Interviewer: One arginine on a strand of the target, a YlxR domain-containing protein from Mogibacterium, meets both chains of this antibody Fv. Here are the sequences.

Target: MALNENREPMRRCIGCRSSHPKGEMFRFTCQGMEIHEDITGNDEGRGVYLCKSKSCIEYARKNRAFNRAYKRAIDDKCLSELLGKMLEKTRR

Starting design: VH: QVQLVQSGGEVKKPGASVKVSCKASGYTFDNPLISWVRQAPGQGLEWMGWINIVLGITNYEQKFQGRVTMTTDTSTGTAYMELRSLTSDDTAVYYCAREHEGDDLALGPSGLGVWGQGTTVTVSS VL: DIQLTQSPDSLAVSLGERATINCKSSQSLYDSEDKVNYLAWYQQKPGQPPKLLIYWASTRVSGVPDRFSGSGSGTDFTLTISSLQAEDVAVYYCQQLFTQPLTFGGGTKVDIK

In silico complex, binder last:
């Protein structure tokens, strides 16, 4: 039985820019020039969110979505490795 | 500047379908989300759903699921909303609208900043 | 679904006086991570589409006159027109953008007294 009717808050996916419930998306946080996936949702700091979909991940890479969202330089190697991991998680 | 131009008004019989178009001019890929909102005569605004016009991803309000189909023609930047099995309760002005871009693109939605002129759909026997 | 209740349904205000419109949400619209209340305000004149005035509860859209301000947090929100002008006669709507479906309030009609 549902005892709490509060719905999960929405955030804009930095890839497709469509809004979705936060729990349906990957969450990331940034420290310095490095972006990390926040698997547990417990990282402090401002999160950015990305749909769990190959097309949204590819779109985010193509348009440098993380750089635009954090408005700063991001370590390219860190970002490339991160996006590779995210694509693997969305396989088929 | 982005403008949204909608197709002309239509008169339909109960049970028919209507397909409204919404063409973005001056549109950039940066904000591909188009929402659909309707307003019955003398009534308030009712959110129907949205489509990402580049990716074709949709989200429909539950009331309309099964009766609404939102599509896109990426070659023209045009969004479409088709509503099926019309009744007199579907008589309304149908708007397409684009989200306002707030100061922080990572935050949640900012509201609907650019609206089409509206398409009047009248359902009568 | 989040219900939005606007009050009053209509009001009449003398030119140059303050108009106050309330919007009450059935659930909090405050996101503690974002530190934002996801509520928008619209103005709609007859025969026209709505016009966005305020988003994130209190952020004015560029070009909207300073006499329009939004305030409130959580479940209780207010649109204030500090000095009503003739062109402000319209119906005003709130909308929550905290969660889907992105519901609207029922509207408040503002007239000149």
């Amino acid at each position: 039985m549902a005892l709490n009717e509060n719905r999960e808050p929405m955030r804009r996916c930095i890839g497709c820019r469509s809004s979705h419930p936060k729990g349906e998306m990957f969450r990331f946080t940034c420290q310095g020039m490095e972006i990390h996936e926040d698997i547990t949702g417990n990282d402090e700091g401002r999160g950015v969110y990305l749909c769990k979909s190959k097309s949204c991940i590819e779109y985010a890479r193509k348009n440098r979505a993380f750089n635009r969202a954090y408005k700063r330089a991001i370590d390219d190697k860190c970002l490339s490795e991160l996006l590779g991991k995210m694509l693997e998680k969305t396989r088929r | 500047q982005v403008q949204l131009v909608q197709s002309g008004g239509e008169v339909k019989k109960p049970g028919a379908s209507v397909k409204v178009s919404c063409k973005a001019s001056g549109y950039t890929f940066d904000n591909p989300l188009i929402s659909w909102v309707r307003q019955a005569p003398g009534q308030g605004l009712e959110w129907m759903g949205w489509i990402n016009i580049v990716l074709g991803i949709t989200n429909y309000e539950q009331k309309f699921q099964g009766r609404v189909t939102m599509t896109t023609d990426t070659s023209t930047g045009t969004a479409y909303m088709e509503l099926r099995s019309l009744t007199s309760d579907d008589t309304a002005v149908y708007y397409c609208a684009r989200e306002h871009e707030g100061d922080d693109l990572a935050l949640g939605p900012s509201g609907l900043g650019v609206w089409g002129q509206g398409t009047t759909v009248t359902v009568s026997s | 679904d989040i219900q939005l209740t606007q009050s009053p349904d209509s009001l009449a205000v003398s030119l140059g006086e303050r108009a106050t419109i309330n919007c009450k949400s059935s659930q909090s619209l405050y996101d503690s991570e974002d530190k934002v209340n996801y509520l928008a305000w619209y103005q709609q004149k007859p025969g026209q589409p709505p016009k966005l005035l305020i988003y994130w509860a209190s952020t004015r859209v560029s070009g909207v006159p300073d006499r329009f301000s939004g305030s409130g947090s959580g479940t209780d929100f207010t649109l204030t027109i500090s000095s009503l002008q003739a062109e402000d006669v319209a119906v005003y709507y709130c909308q929550q953008l905290f969660t889907q479906p992105l519901t609207f309030g029922g509207g408040t009609k503002v007239d000149i007294k």

Designer: That is R11. Numbering runs sequentially along each chain; HC and LC mark the antibody's heavy and light chains, and unlabelled residues are the target's. Every structure and outcome here is a computed prediction, with no laboratory measurement behind it.

Interviewer: What does HC P to E at position 32 do?

Designer: It is predicted to bind far worse. The CDR-H1 proline rests against R17. Glutamate might seem to suit arginine, but no reliable pose emerges, so the ring's shape or stiffness may matter more.

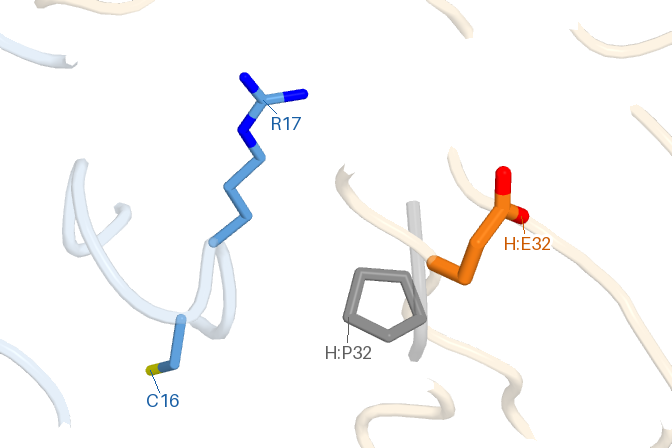
HC P to E at position 32 near C16 and R17, with the old side chain gray, the new orange and target residues blue. Only one of the repeated predictions is pictured each time, with dashes for its possible hydrogen bonds; the text goes by what most predictions agree on, which may be fewer bonds.

Interviewer: And LC Y to A at position 38 with F to I at position 98?

Designer: That candidate is a much poorer predicted binder. The tyrosine only grazes R11, while the phenylalanine lies against P9 and pairs backbones with M10. With both rings gone the pose is uncertain, and neither substitution can be singled out.

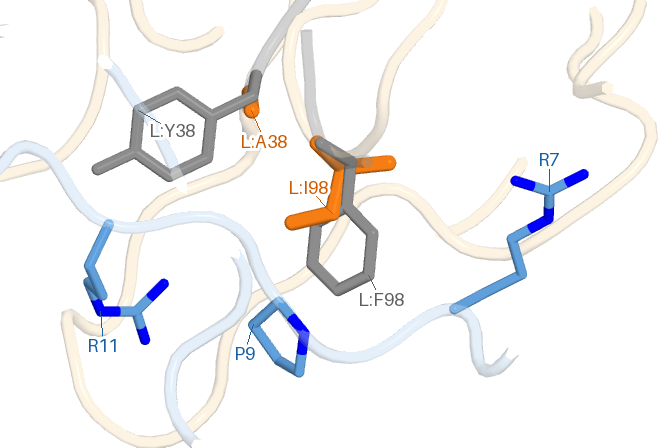
LC Y to A at position 38 and F to I at position 98, near R7, P9 and R11.

Interviewer: HC A to I at position 106?

Designer: This is a better predicted binder and becomes the reference. In CDR-H3, alanine offers a backbone hydrogen bond to R11; isoleucine reaches R46, V48, A69 and Y70. Filling that largely nonpolar patch apparently outweighs losing salt bridges elsewhere, to R17 and K22.

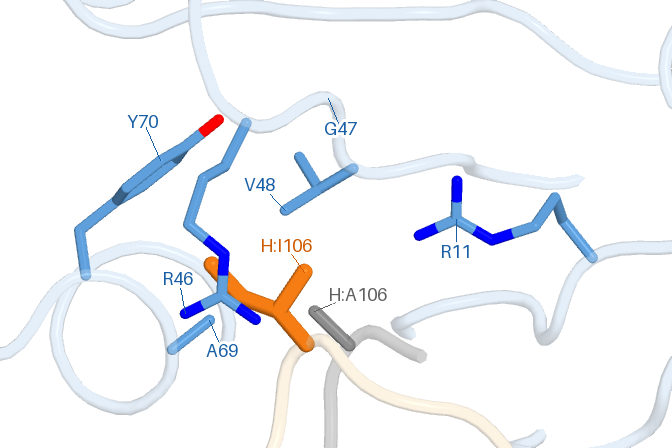
HC A to I at position 106, with R11, R46, V48, A69 and Y70.

Interviewer: What about HC D to L at position 103 with G to I at position 108?

Designer: Predicted binding is far worse. The backbone hydrogen bonds these positions make to K71 and R12, respectively, disappear, and HC I106 leaves V48 and A69. The greasy side chains may reshape the loop.

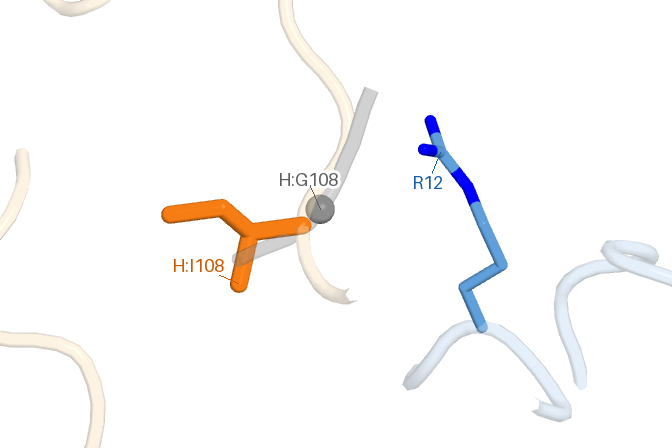
HC G to I at position 108, beside R12.

Interviewer: HC N to I at position 52?

Designer: It is a far poorer predicted binder, with no dependable pose. The CDR-H2 asparagine hydrogen-bonds to the backbone of C16, which isoleucine's side chain cannot do.

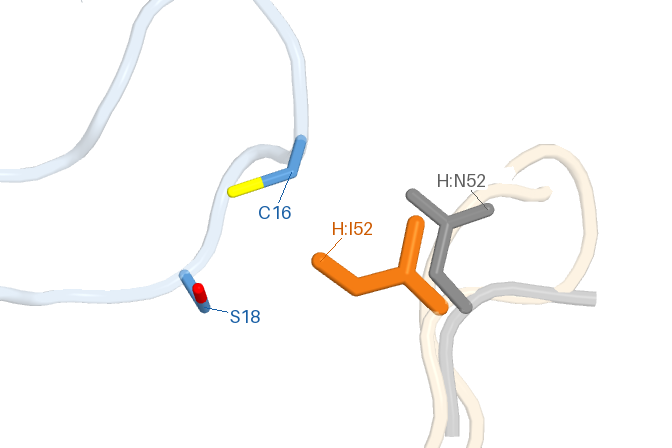
HC N to I at position 52, laid onto the earlier pose near C16 and S18.

Interviewer: How about HC I to T at position 106 with L to S at position 107?

Designer: The pair is predicted to bind much worse. The isoleucine fills the V48 patch, and the leucine brushes R12 and R46. Smaller polar replacements plausibly weaken that packing, though the pose is too uncertain to tell.

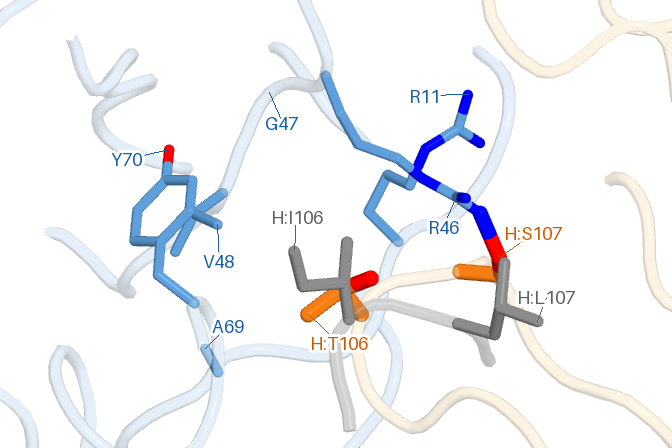
HC I to T at position 106 and L to S at position 107, near R46, V48 and A69.

Interviewer: LC D to E at position 34?

Designer: It is predicted to bind worse. This CDR-L1 acid swaps its salt bridge from R11 to R46, and LC E33 stops packing against Y49. The charge is unchanged, so reach seems to matter.

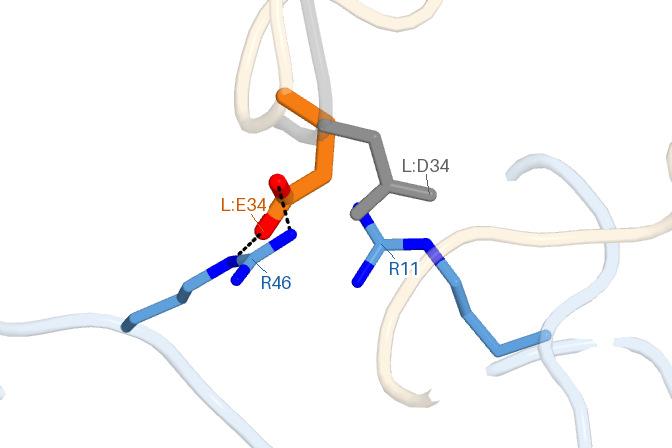
LC D to E at position 34, with R11 and R46.

Interviewer: HC W to L at position 50 with LC E to G at position 33?

Designer: That makes a much poorer predicted binder. The tryptophan covers S18; the glutamate forms salt bridges with R11, K22 and R27 and hydrogen-bonds to Y49. No trustworthy pose remains, and either loss could be responsible.

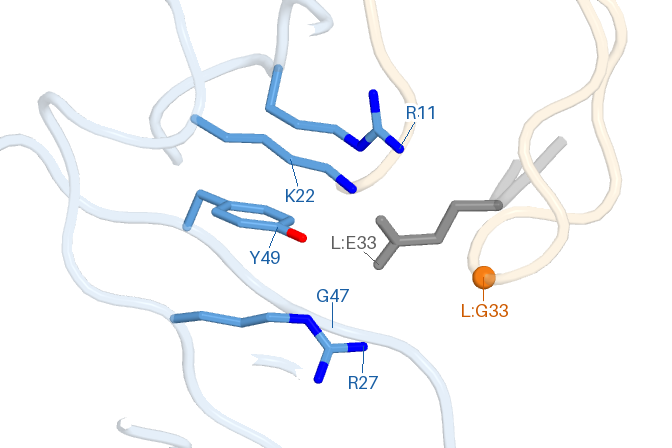
LC E to G at position 33, near R11, K22, R27 and Y49.

Interviewer: HC L to T at position 33 with LC T to S at position 99?

Designer: This candidate is predicted to bind better and takes over as the reference. The HC position trades packing against R17 and S18 for a hydrogen bond to S18. In CDR-L3, threonine only skims R7 and M10, whereas serine settles against R7 and bonds to E8's backbone. Either hydroxyl could help.

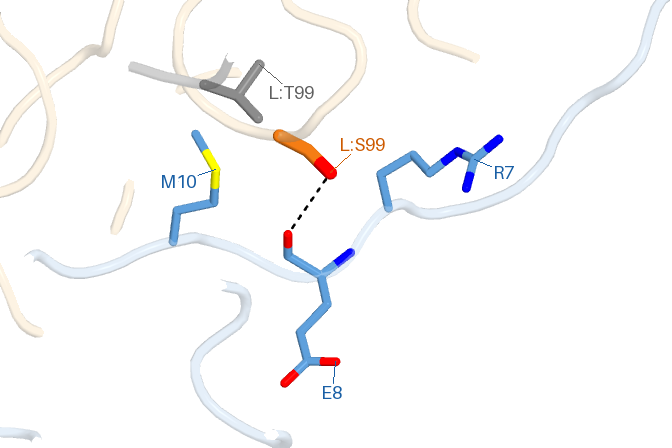
LC T to S at position 99, with R7, E8 and M10.

Interviewer: HC I to Q at position 106 with LC E to Y at position 33?

Designer: Together they are predicted to bind far worse. Glutamine still touches R46 and V48, adding hydrogen bonds to R46 and A69's backbone. Tyrosine loses the glutamate's salt bridges and only brushes K22, G41 and N42. The lost charge is a likely contributor, but it isn't isolated.

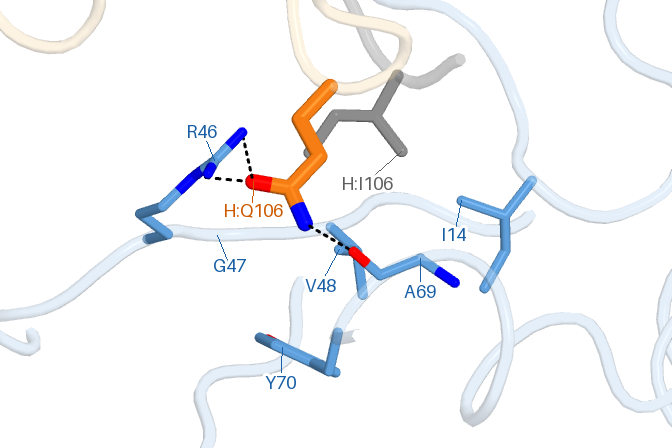
HC I to Q at position 106, near R46, V48 and A69.

Interviewer: HC L to Y at position 105 with LC E to D at position 33?

Designer: The result is a poorer predicted binder. The HC side chain shifts from R68 to R17. Aspartate keeps only the K22 salt bridge, seemingly too short for R11, R27 and Y49, though both substitutions may contribute.

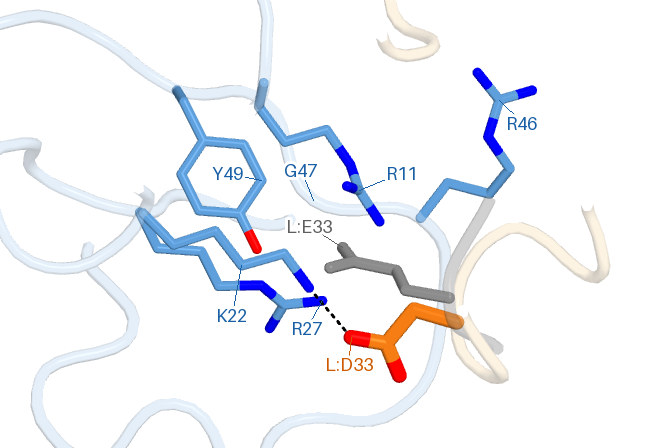
LC E to D at position 33, with R11, K22, R27 and Y49.

Interviewer: HC L to M at position 107 with LC S to Q at position 99?

Designer: Predicted binding is about level, so the reference stays. Methionine loses a backbone hydrogen bond to R12; glutamine keeps R7 but drops the bond to E8. Neither bond looks essential.

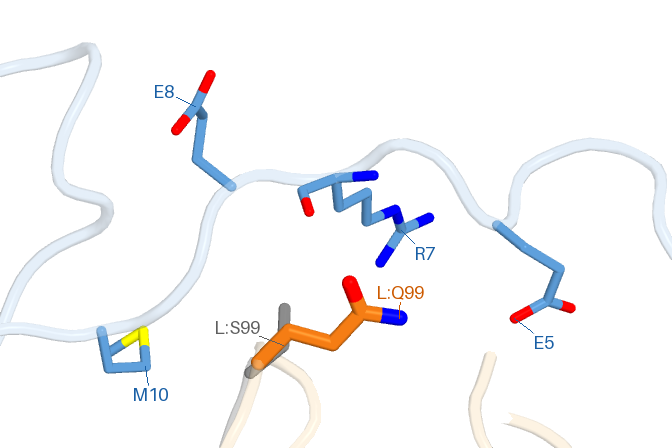
LC S to Q at position 99, near R7, E8 and M10.

Interviewer: LC Q to H at position 27 with D to K at position 31?

Designer: They are predicted to bind worse. Histidine gives up glutamine's hold on N6 and R7. Lysine loses the salt bridge to K22 and brings positive charge toward a basic surface, probably an unwelcome change.

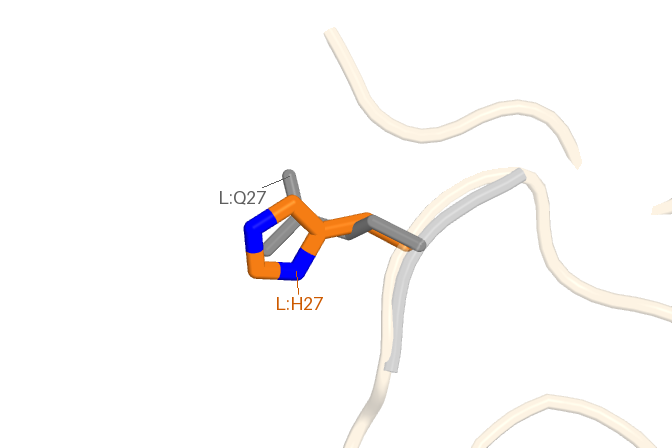
LC Q to H at position 27, with the old binder laid onto the new pose and no target residue close enough to draw.

Interviewer: LC F to Y at position 98 with Q to Y at position 100?

Designer: This better predicted binder becomes the reference. LC Y98 preserves the contacts with P9 and M10. LC Y100 keeps glutamine's M10 packing and bond to S19's backbone, and also lies against S19. That broader coverage may help, although the substitutions aren't separated.

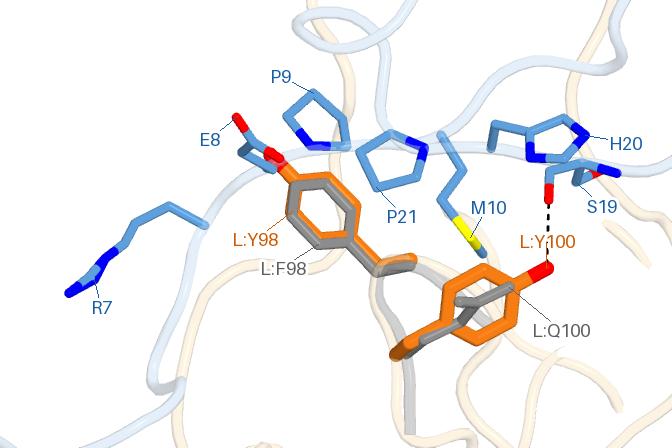
LC F to Y at position 98 and Q to Y at position 100, with P9, M10, S19 and P21.

Interviewer: HC I to L at position 57 with L to P at position 107?

Designer: This one is predicted to bind worse. HC L57 sits more firmly against C16, but proline loses R46 packing and the backbone bond to R12, while HC I106 leaves V48 and A69. Since methionine appears tolerated despite losing that bond, proline's constraint on the loop is a likelier cause.

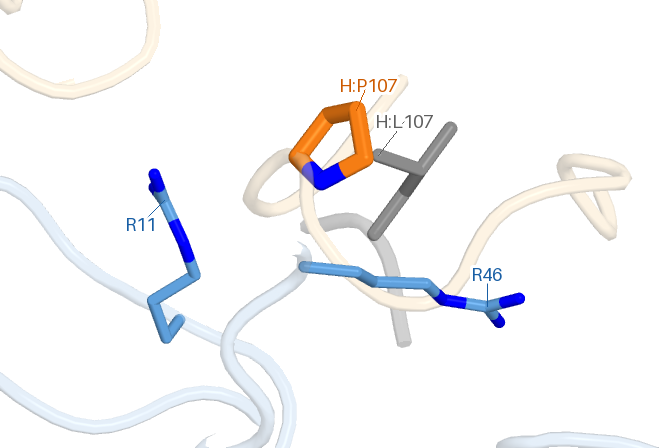
HC L to P at position 107, near R11 and R46.

Interviewer: HC L to F at position 55 with L to P at position 105?

Designer: The candidate is a better predicted binder and is carried forward as the reference. In CDR-H2, leucine touches just C16, while phenylalanine spreads over G15, C16, S55, C56 and Y59. At HC 105, R68 packing gives way to a backbone hydrogen bond with R12, and HC L107 pairs backbones with R12. Wider packing and a steadier loop could both contribute.

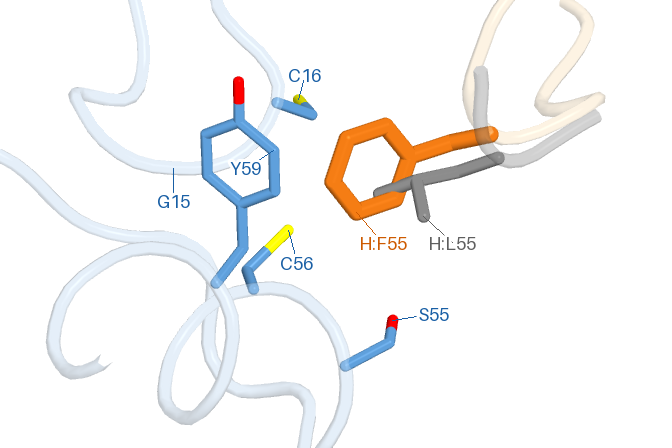
HC L to F at position 55, with G15, C16, S55, C56 and Y59.

Interviewer: LC E to I at position 33?

Designer: It is predicted to bind worse. Isoleucine loses the salt bridges to R11, K22 and R27 and the hydrogen bonds to G47 and Y49. This lone substitution suggests the site needs glutamate's charge, consistent with the glycine and tyrosine candidates, while the aspartate candidate hints that length matters too.

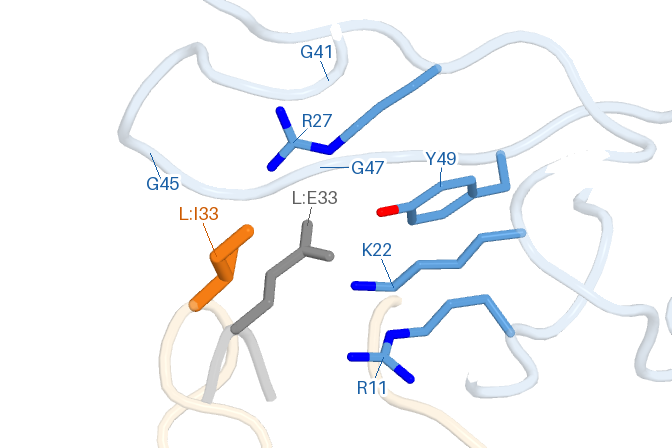
LC E to I at position 33, near R11, K22, R27 and Y49.

Interviewer: Which design comes out best overall?

Designer: The one carrying HC T33, F55, P105 and I106 with LC Y98, S99 and Y100. It is predicted to bind far better than the start, with a confidently modelled interface.

Final design: VH: QVQLVQSGGEVKKPGASVKVSCKASGYTFDNPTISWVRQAPGQGLEWMGWINIVFGITNYEQKFQGRVTMTTDTSTGTAYMELRSLTSDDTAVYYCAREHEGDDPILGPSGLGVWGQGTTVTVSS VL: DIQLTQSPDSLAVSLGERATINCKSSQSLYDSEDKVNYLAWYQQKPGQPPKLLIYWASTRVSGVPDRFSGSGSGTDFTLTISSLQAEDVAVYYCQQLYSYPLTFGGGTKVDIK

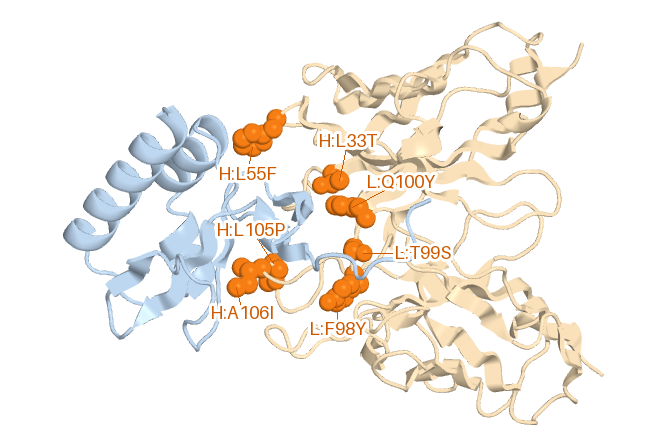
The whole final complex, target pale blue and binder pale orange, with side chains that differ from the start as orange spheres.

Interviewer: So what does this target want?

Designer: The predictions favor well-placed acids against its basic face: glutamate at LC 33 for R11, K22 and R27, with aspartates at LC 31 and 34. HC D30, E99 and D104 pair with R17, R12 and R46.

They also favor nonpolar bulk at HC 106, beside R46 and A69, proline at HC 32, and a hydrogen-bonding asparagine at HC 52. With credit shared between paired substitutions, they support aromatic rings at HC 55 and LC 98 and 100, small hydroxyl side chains at HC 33 and LC 99, and proline at HC 105.

They argue against removing, reversing or resizing the CDR-L1 acids and, less certainly, against greasy bulk at HC 103 and 108 or proline at HC 107, which may disturb the CDR-H3 backbone where it meets R12.